# Editing a minibinder against a bacterial heptose phosphatase

A histidine, flanked in sequence by phenylalanines, sat on a strand of our target, the bacterial D,D-heptose 1,7-bisphosphate phosphatase. Our binder was a miniprotein of 63 residues. Every structure and binding effect here was computed, and none was measured.

The target sequence: MQNTVFNLNLLQFHFIPILKKNNLFLDRDGIINKAIIRNKEISSPRSYEEFILYEDLKILNDSLIENNFNKIVISNQPDIERGTIDLELIKKINQLIYKEINVNSIYICPHTNDKMCKCRKPNTGLIEEYFKKYQRLGKNFFIGDTIKDLKCSKTLSIPFILRKTQYNKNLVNCSDFAIDSLNDLKNIFYNNL

The starting binder: MDDDDDDDGYFPEYIFVTTNEKDKWYEVEAIFRSGGSKKSIKYKLETYEEMEELKEKLKRRRR

Structure prediction before any mutation:
């Protein structure tokens, strides 16, 4: 029995050039796709069949959002280091995300907590990697569903939009915005662009 | 001086980047669709700056 230690810093997928000043940072699990429950804990899909998109995801293609924001996915995927998923599954999932919402780029931390890395949320390394290249000139928002997303966003002084779920009600009062559906985003952006 | 990477008409479908901070190598994989099949070209680079330059050059072709 041997465990393969993944010696990668982070993974990046780039689909569409970064040409806009405003950025919408998105968690994957719980925002784009339904989270998986394993042993009463929040987990990630481990097969393509477990990757189920939310139906309200279509709002991210609305002209208000599409014309004003780069869309950047920021995701912890420790199943990569665990060896419970492979990179071919990640590539397939990310191509689906691109087809569904015209995502510009996807940044992934492949580490478990035991690595003490700088990229795994609540650490800010995934978003900091993005900002090494792209100057922070416009408005930024981070949509997430967990305390890790909230803490990452707060450290970077990025307004946090909580997608409310049954497991995150305690985060509503510490979030800059809280929504029941991604369809609520248009009201937020109309009032804040 | 002839630089064919500017005008060839092949644009990557996407770019996949892996970094290894400990061993200081960077890999850029450009994935293309050609004639109904997918092909990839991998570039191994020794510095962050080389990796970023190539990444940006390949992204500009995908307009």
């Amino acid at each position: 029995m041997q465990n393969t230690v993944f010696n990668l810093n982070l993974l990046q997928f780039h689909f569409i050039p970064i040409l806009k000043k405003n950025n919408l940072f998105l968690d994957r699990d719980g925002i784009i796709n339904k989270a998986i429950i394993r042993n009463k804990e929040i987990s990630s899909p481990r097969s393509y069949e477990e990757f189920i998109l939310y139906e309200d995801l279509k709002i991210l293609n609305d002209s208000l959002i599409e014309n004003n924001f780069n869309k950047i996915v920021i995701s912890n995927q420790p199943d990569i280091e665990r060896g419970t998923i492979d990179l071919e599954l990640i590539k397939k999932i990310n191509q689906l995300i691109y087809k569904e919402i015209n995502v510009n780029s996807i940044y992934i931390c492949p580490h478990t907590n035991d690595k003490m890395c700088k990229c795994r949320k609540p650490n800010t390394g995934l978003i900091e990697e993005y900002f090494k290249k792209y100057q922070r000139l416009g408005k930024n928002f981070f949509i997430g569903d967990t305390i890790k997303d909230l803490k990452c966003s707060k450290t970077l002084s990025i307004p946090f939009i909580l997608r409310k779920t049954q497991y995150n009600k305690n985060l509503v009062n510490c979030s800059d915005f809280a929504i029941d559906s991604l369809n609520d985003l248009k009201n937020i952006f109309y009032n804040n662009l | 001086m002839d630089d064919d990477d500017d005008d060839d008409g092949y644009f990557p479908e996407y770019i996949f980047v892996t970094t290894n901070e400990k061993d200081k190598w960077y890999e850029v994989e450009a994935i293309f669709r050609s004639g109904g099949s997918k092909k990839s070209i991998k570039y191994k680079l020794e510095t962050y700056e080389e990796m970023e330059e190539l990444k940006e050059k390949l992204k500009r072709r995908r307009r």

The binder's first strand paired with the target's strand around that histidine, H14, while its helix lay near target E129 and K133. Each design was compared with the baseline, the best design up to that point.

## W25K

We began on the binder's second strand, where W25 only grazed target L8. When W25K was modeled, the complex was stabilized, and this became the baseline. The lysine made no lasting contact, so the interface offered no clear explanation.

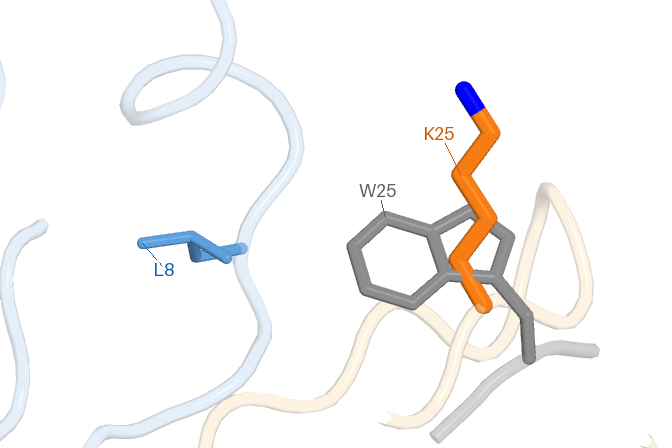
W25K near target L8, with the old side chain gray, the new one orange and target residues blue. These views use one predicted model apiece and draw its polar contacts as dashes; the description keeps to bonds found in a majority of the models.

## V17Q/T19I/R62L

On the first strand, binder V17 and T19 made backbone hydrogen bonds with target Q12 and N9, respectively. R62, in the tail, held target F15. The predicted binding verdict was far worse. No reliable pose emerged, so no single replacement could be blamed.

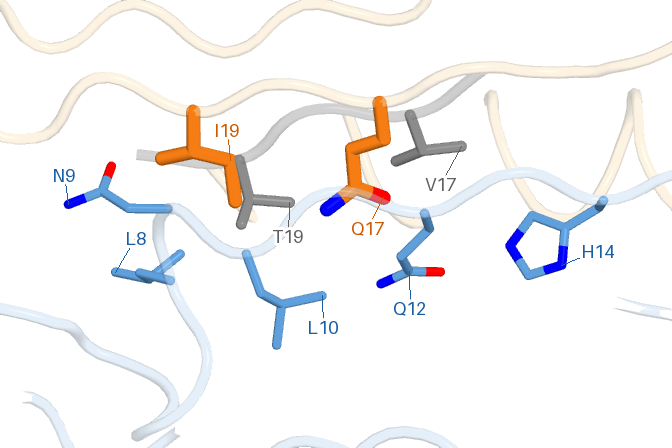
V17Q/T19I with target L8, N9, L10, Q12 and H14.

## E21H/R33G/E56D

In the binder's loops, E21 rested against target N9 and R33 brushed target Q95. On its helix, E56 leaned on target K133. Per the model, the replacements probably enhanced recognition, and all were carried forward.

H21 hydrogen-bonded to target E129 and packed against it and K132, while G33 made no steady contact. Binder D56 and E52 both formed salt bridges with target K133, although binder N20 and K59 lost hydrogen bonds. Better pairing with this charged helix plausibly helped, but the credit could not be divided.

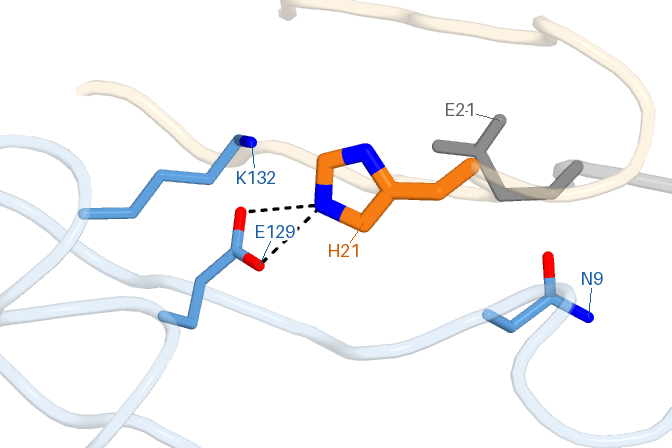
E21H with target N9, E129 and K132.

## T19I/Y48K/R61Y

Binder T19 now paired with target L10 and hydrogen-bonded to target Q12. Y48, on the helix, lay against target K132, and R61 had no steady partner. Predicted affinity fell steeply, with no dependable pose. A lysine facing K132 might have been repelled, though that was not tested alone.

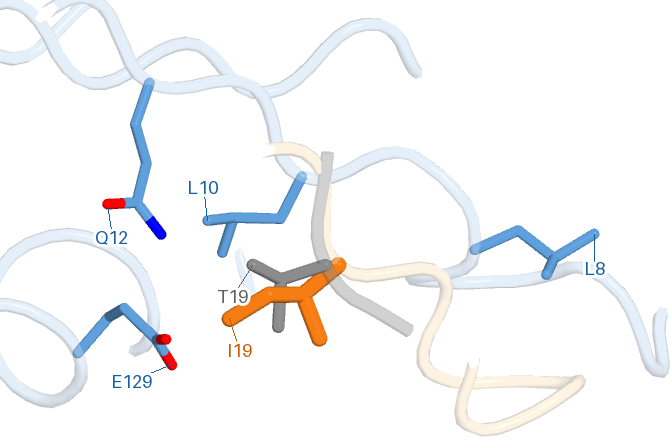
T19I, overlaid on the baseline pose, with target L8, L10, Q12 and E129.

## V17N/K59M

Binder V17 lay against target Q12, while K59, on the helix, skimmed target H14 and P17. The computed affinity rose, and this pair joined the baseline.

N17 kept the backbone pairing and added a hydrogen bond to target H14. M59 settled across target H14, F15, I16 and P17, a largely nonpolar patch suited to a flexible, uncharged side chain. Either gain, or both, could have outweighed the loss of T19's bond to target Q12.

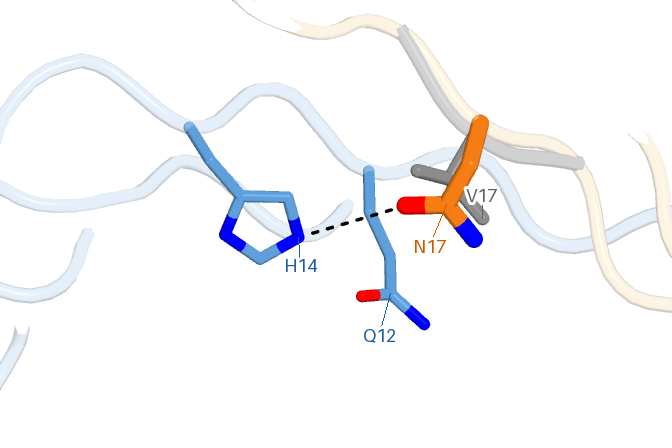
V17N with target Q12 and H14.

## H21F/E29M

Binder H21 hydrogen-bonded to target E129, and E29, on the second strand, made a salt bridge with target K91. When the replacements were modeled, the complex was strongly destabilized. F21 and M29 made only glancing contact, and binder N17 and N20 lost hydrogen bonds. Nonpolar side chains probably served these charged partners poorly.

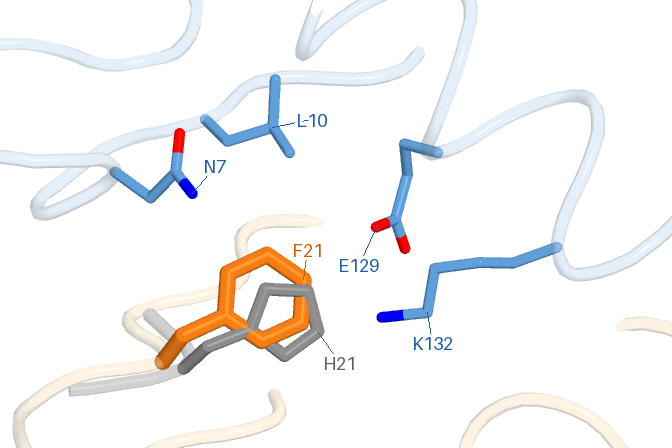
H21F with target N7, L10, E129 and K132.

## N20D/H21V/R62L

Binder N20 touched target L8 and hydrogen-bonded to N9, H21 held target E129 and K132, and R62 was by now free. Here the model's verdict was weaker binding.

D20 kept the bond to target N9. V21 gained a backbone bond with target L8 but gave up the helix. L62 covered target H14 through P17, while M59 lost part of that patch, so the leucine may merely have competed for surface already occupied.

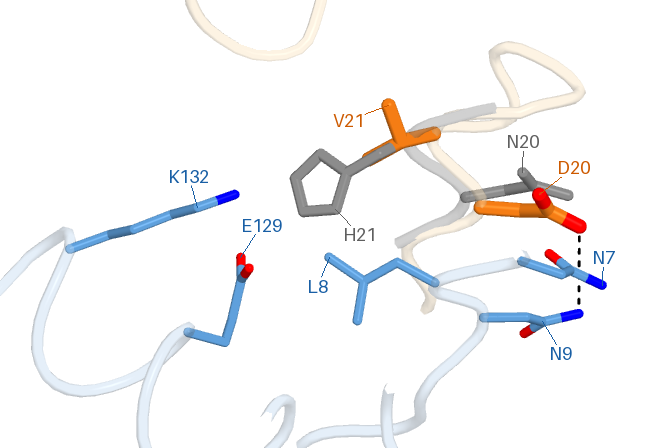
N20D/H21V with target N7, L8, N9, E129 and K132.

## F16S/E52D

From the first strand, binder F16 packed against target L11, F13 and L87. E52 bridged to target K133. By the model's account, recognition was probably badly impaired. D52 preserved the salt bridge, but S16 reached only F13. Removing a large ring from a hydrophobic cluster seemed the likelier cause.

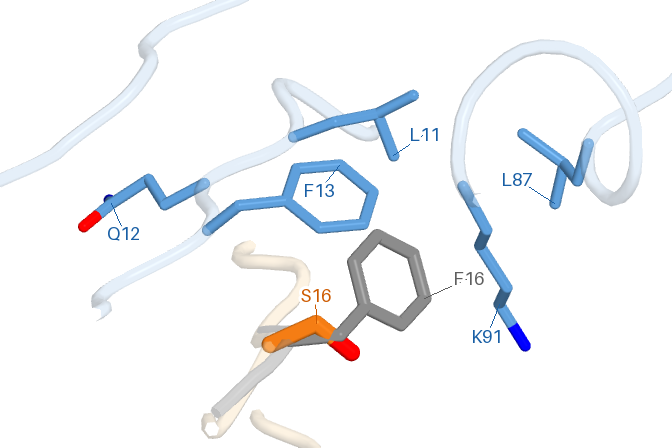
F16S with target L11, Q12, F13, L87 and K91.

## T18I/T19I/K22D

Binder T18 and T19 sat against target L11 and L10, respectively, and K22, in the loop, brushed target L8. Predicted affinity dropped sharply. Both isoleucines kept those contacts, D22 found no partner, and H21 stopped packing on target E129. Such modest shifts did not explain so large a decline.

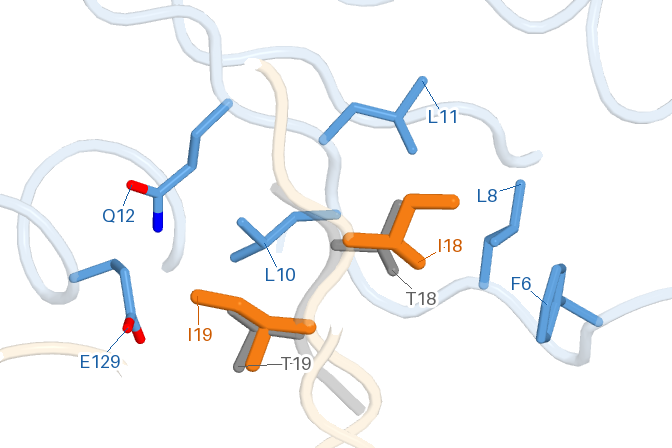
T18I/T19I with target F6, L8, L10, L11, Q12 and E129.

## I15L/E29D/D56L

Binder I15 paired with target H14 and packed against it, while E29 and D56 bridged to target K91 and K133. The computed affinity came out much lower.

L15 kept the backbone bond but lost the packing, and both salt bridges vanished. Aspartate carried the same charge as glutamate, but was probably too short to reach K91. Leucine had no charge to offer K133.

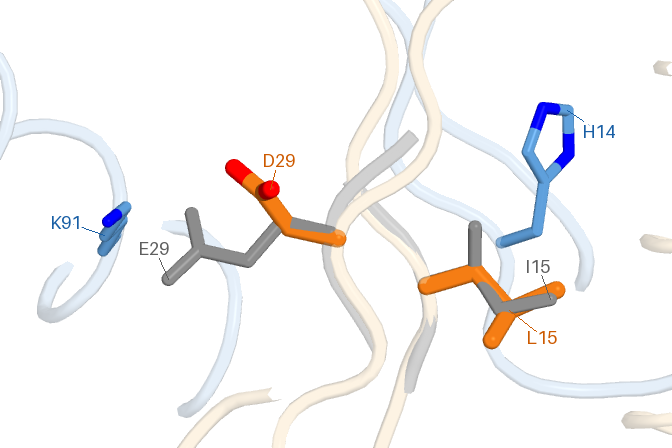
I15L/E29D with target H14 and K91.

## E29W/M59G

Binder E29 held target K91, and M59 covered target H14 through P17. When this pair was modeled, the complex was severely destabilized and its pose became uncertain. Tryptophan could not supply the charge, nor glycine the packing, and either loss might have mattered.

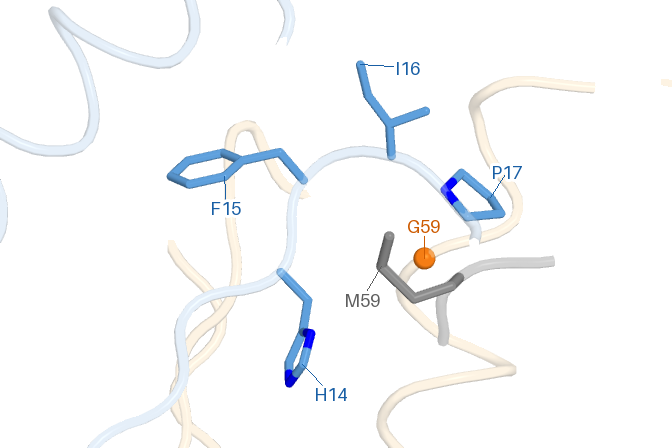
M59G with target H14, F15, I16 and P17.

## Y14T/I15T/T18F

Along the first strand, binder Y14 lay against target F13, F15 and Q95, I15 against target H14, and T18 against target L11. The predicted verdict was far poorer binding, with no trustworthy pose. The threonines offered less nonpolar surface, and the phenylalanine may have crowded the interface.

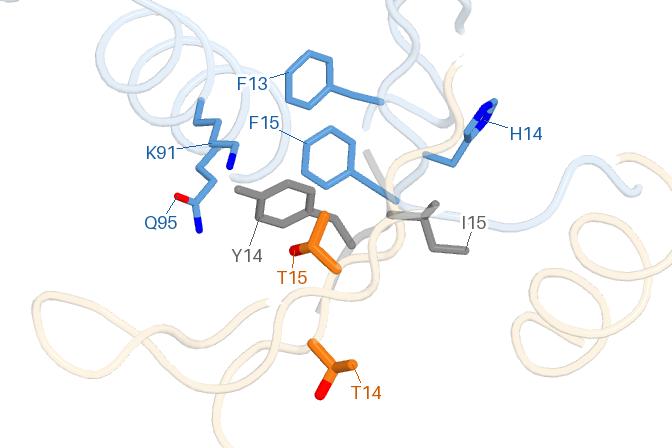
Y14T/I15T, overlaid on the baseline pose, with target F13, H14, F15, K91 and Q95.

## Y14N/K55R

Binder Y14 rested on the target's phenylalanines. K55, on the helix, hydrogen-bonded to target Q12 and H14, close to the like-charged K133. Per the model, recognition probably suffered greatly, and no pose was convincing. Losing the aromatic ring again was a plausible cause, though the bulkier arginine could have contributed.

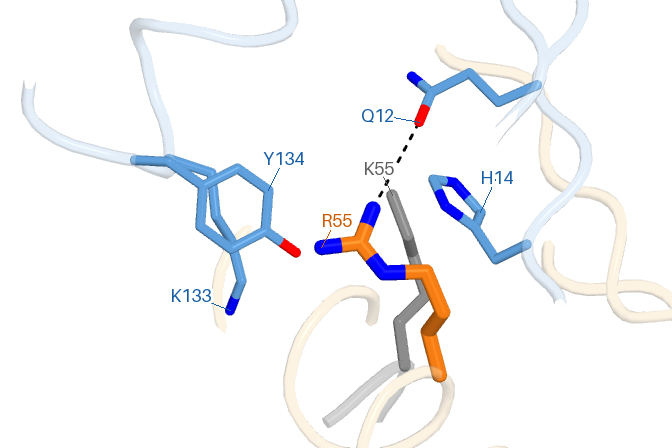
K55R with target Q12, H14, K133 and Y134.

## K24Y/E52W

Binder K24, on the second strand, had no steady partner, whereas E52 bridged to target K133. Predicted affinity plunged, and the binder could not be placed with confidence. Trading a salt bridge for a bulky ring was the more obvious suspect.

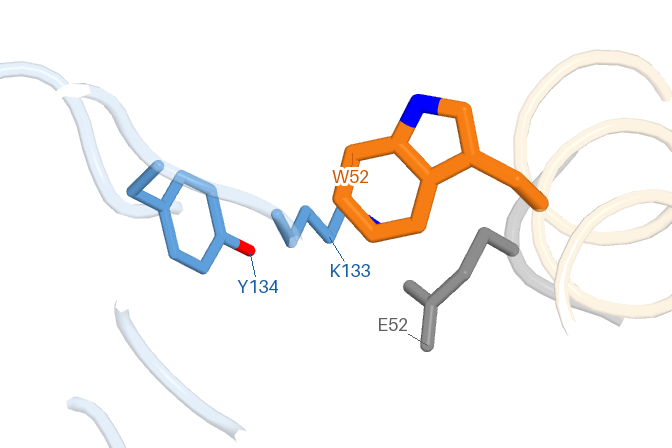
E52W, overlaid on the baseline pose, with target K133 and Y134.

## T19I

Binder T19 paired with target L10 through its backbone and packed against it. With this replacement alone, the computed affinity stayed about level, and the baseline was retained.

I19 kept both interactions, perhaps because isoleucine, like threonine, is beta-branched and suits a strand. Elsewhere, F16 gained contact with target K91 and N17 lost its bond to target H14. Earlier declines involving T19I therefore probably arose from the accompanying replacements or their combination.

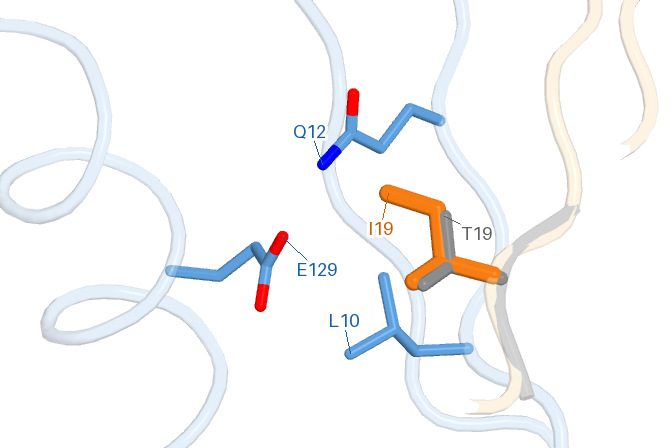
T19I with target L10, Q12 and E129.

## The resulting binder

The best design combined W25K, E21H/R33G/E56D and V17N/K59M. Its predicted binding was far better than that of the starting binder, and its interface was modeled with confidence.

Its sequence: MDDDDDDDGYFPEYIFNTTNHKDKKYEVEAIFGSGGSKKSIKYKLETYEEMEELKDKLMRRRR

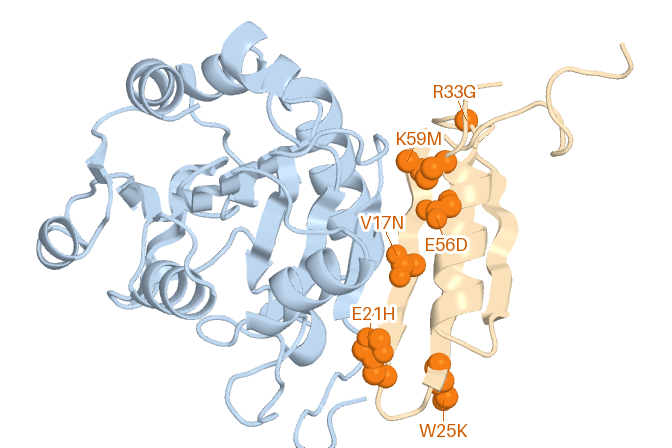
The final complex, with the target pale blue, the binder pale orange and the changed side chains as orange spheres.

## What the target wanted

The predictions favored a binder strand paired through positions 15, 17 and 19 with target H14, Q12 and L10. They favored aromatic rings at binder positions 14 and 16 against the hydrophobic surface around target F13, isoleucine at 15, and asparagine at 17 to bond with H14. Position 19 accepted threonine or isoleucine.

Around that strand, the preferred binder offered histidine at 21 to target E129, glutamate at 29 to K91, and acids at 52 and 56 to K133. Its K55 bonded with target Q12 and H14, and its M59 covered target H14 through P17.

The changes to avoid were shrinking the aromatic or methionine anchors, shortening E29, and putting nonpolar side chains in place of H21 or the salt-bridging acids. Because most replacements came in groups, these preferences remained inferences from the predictions.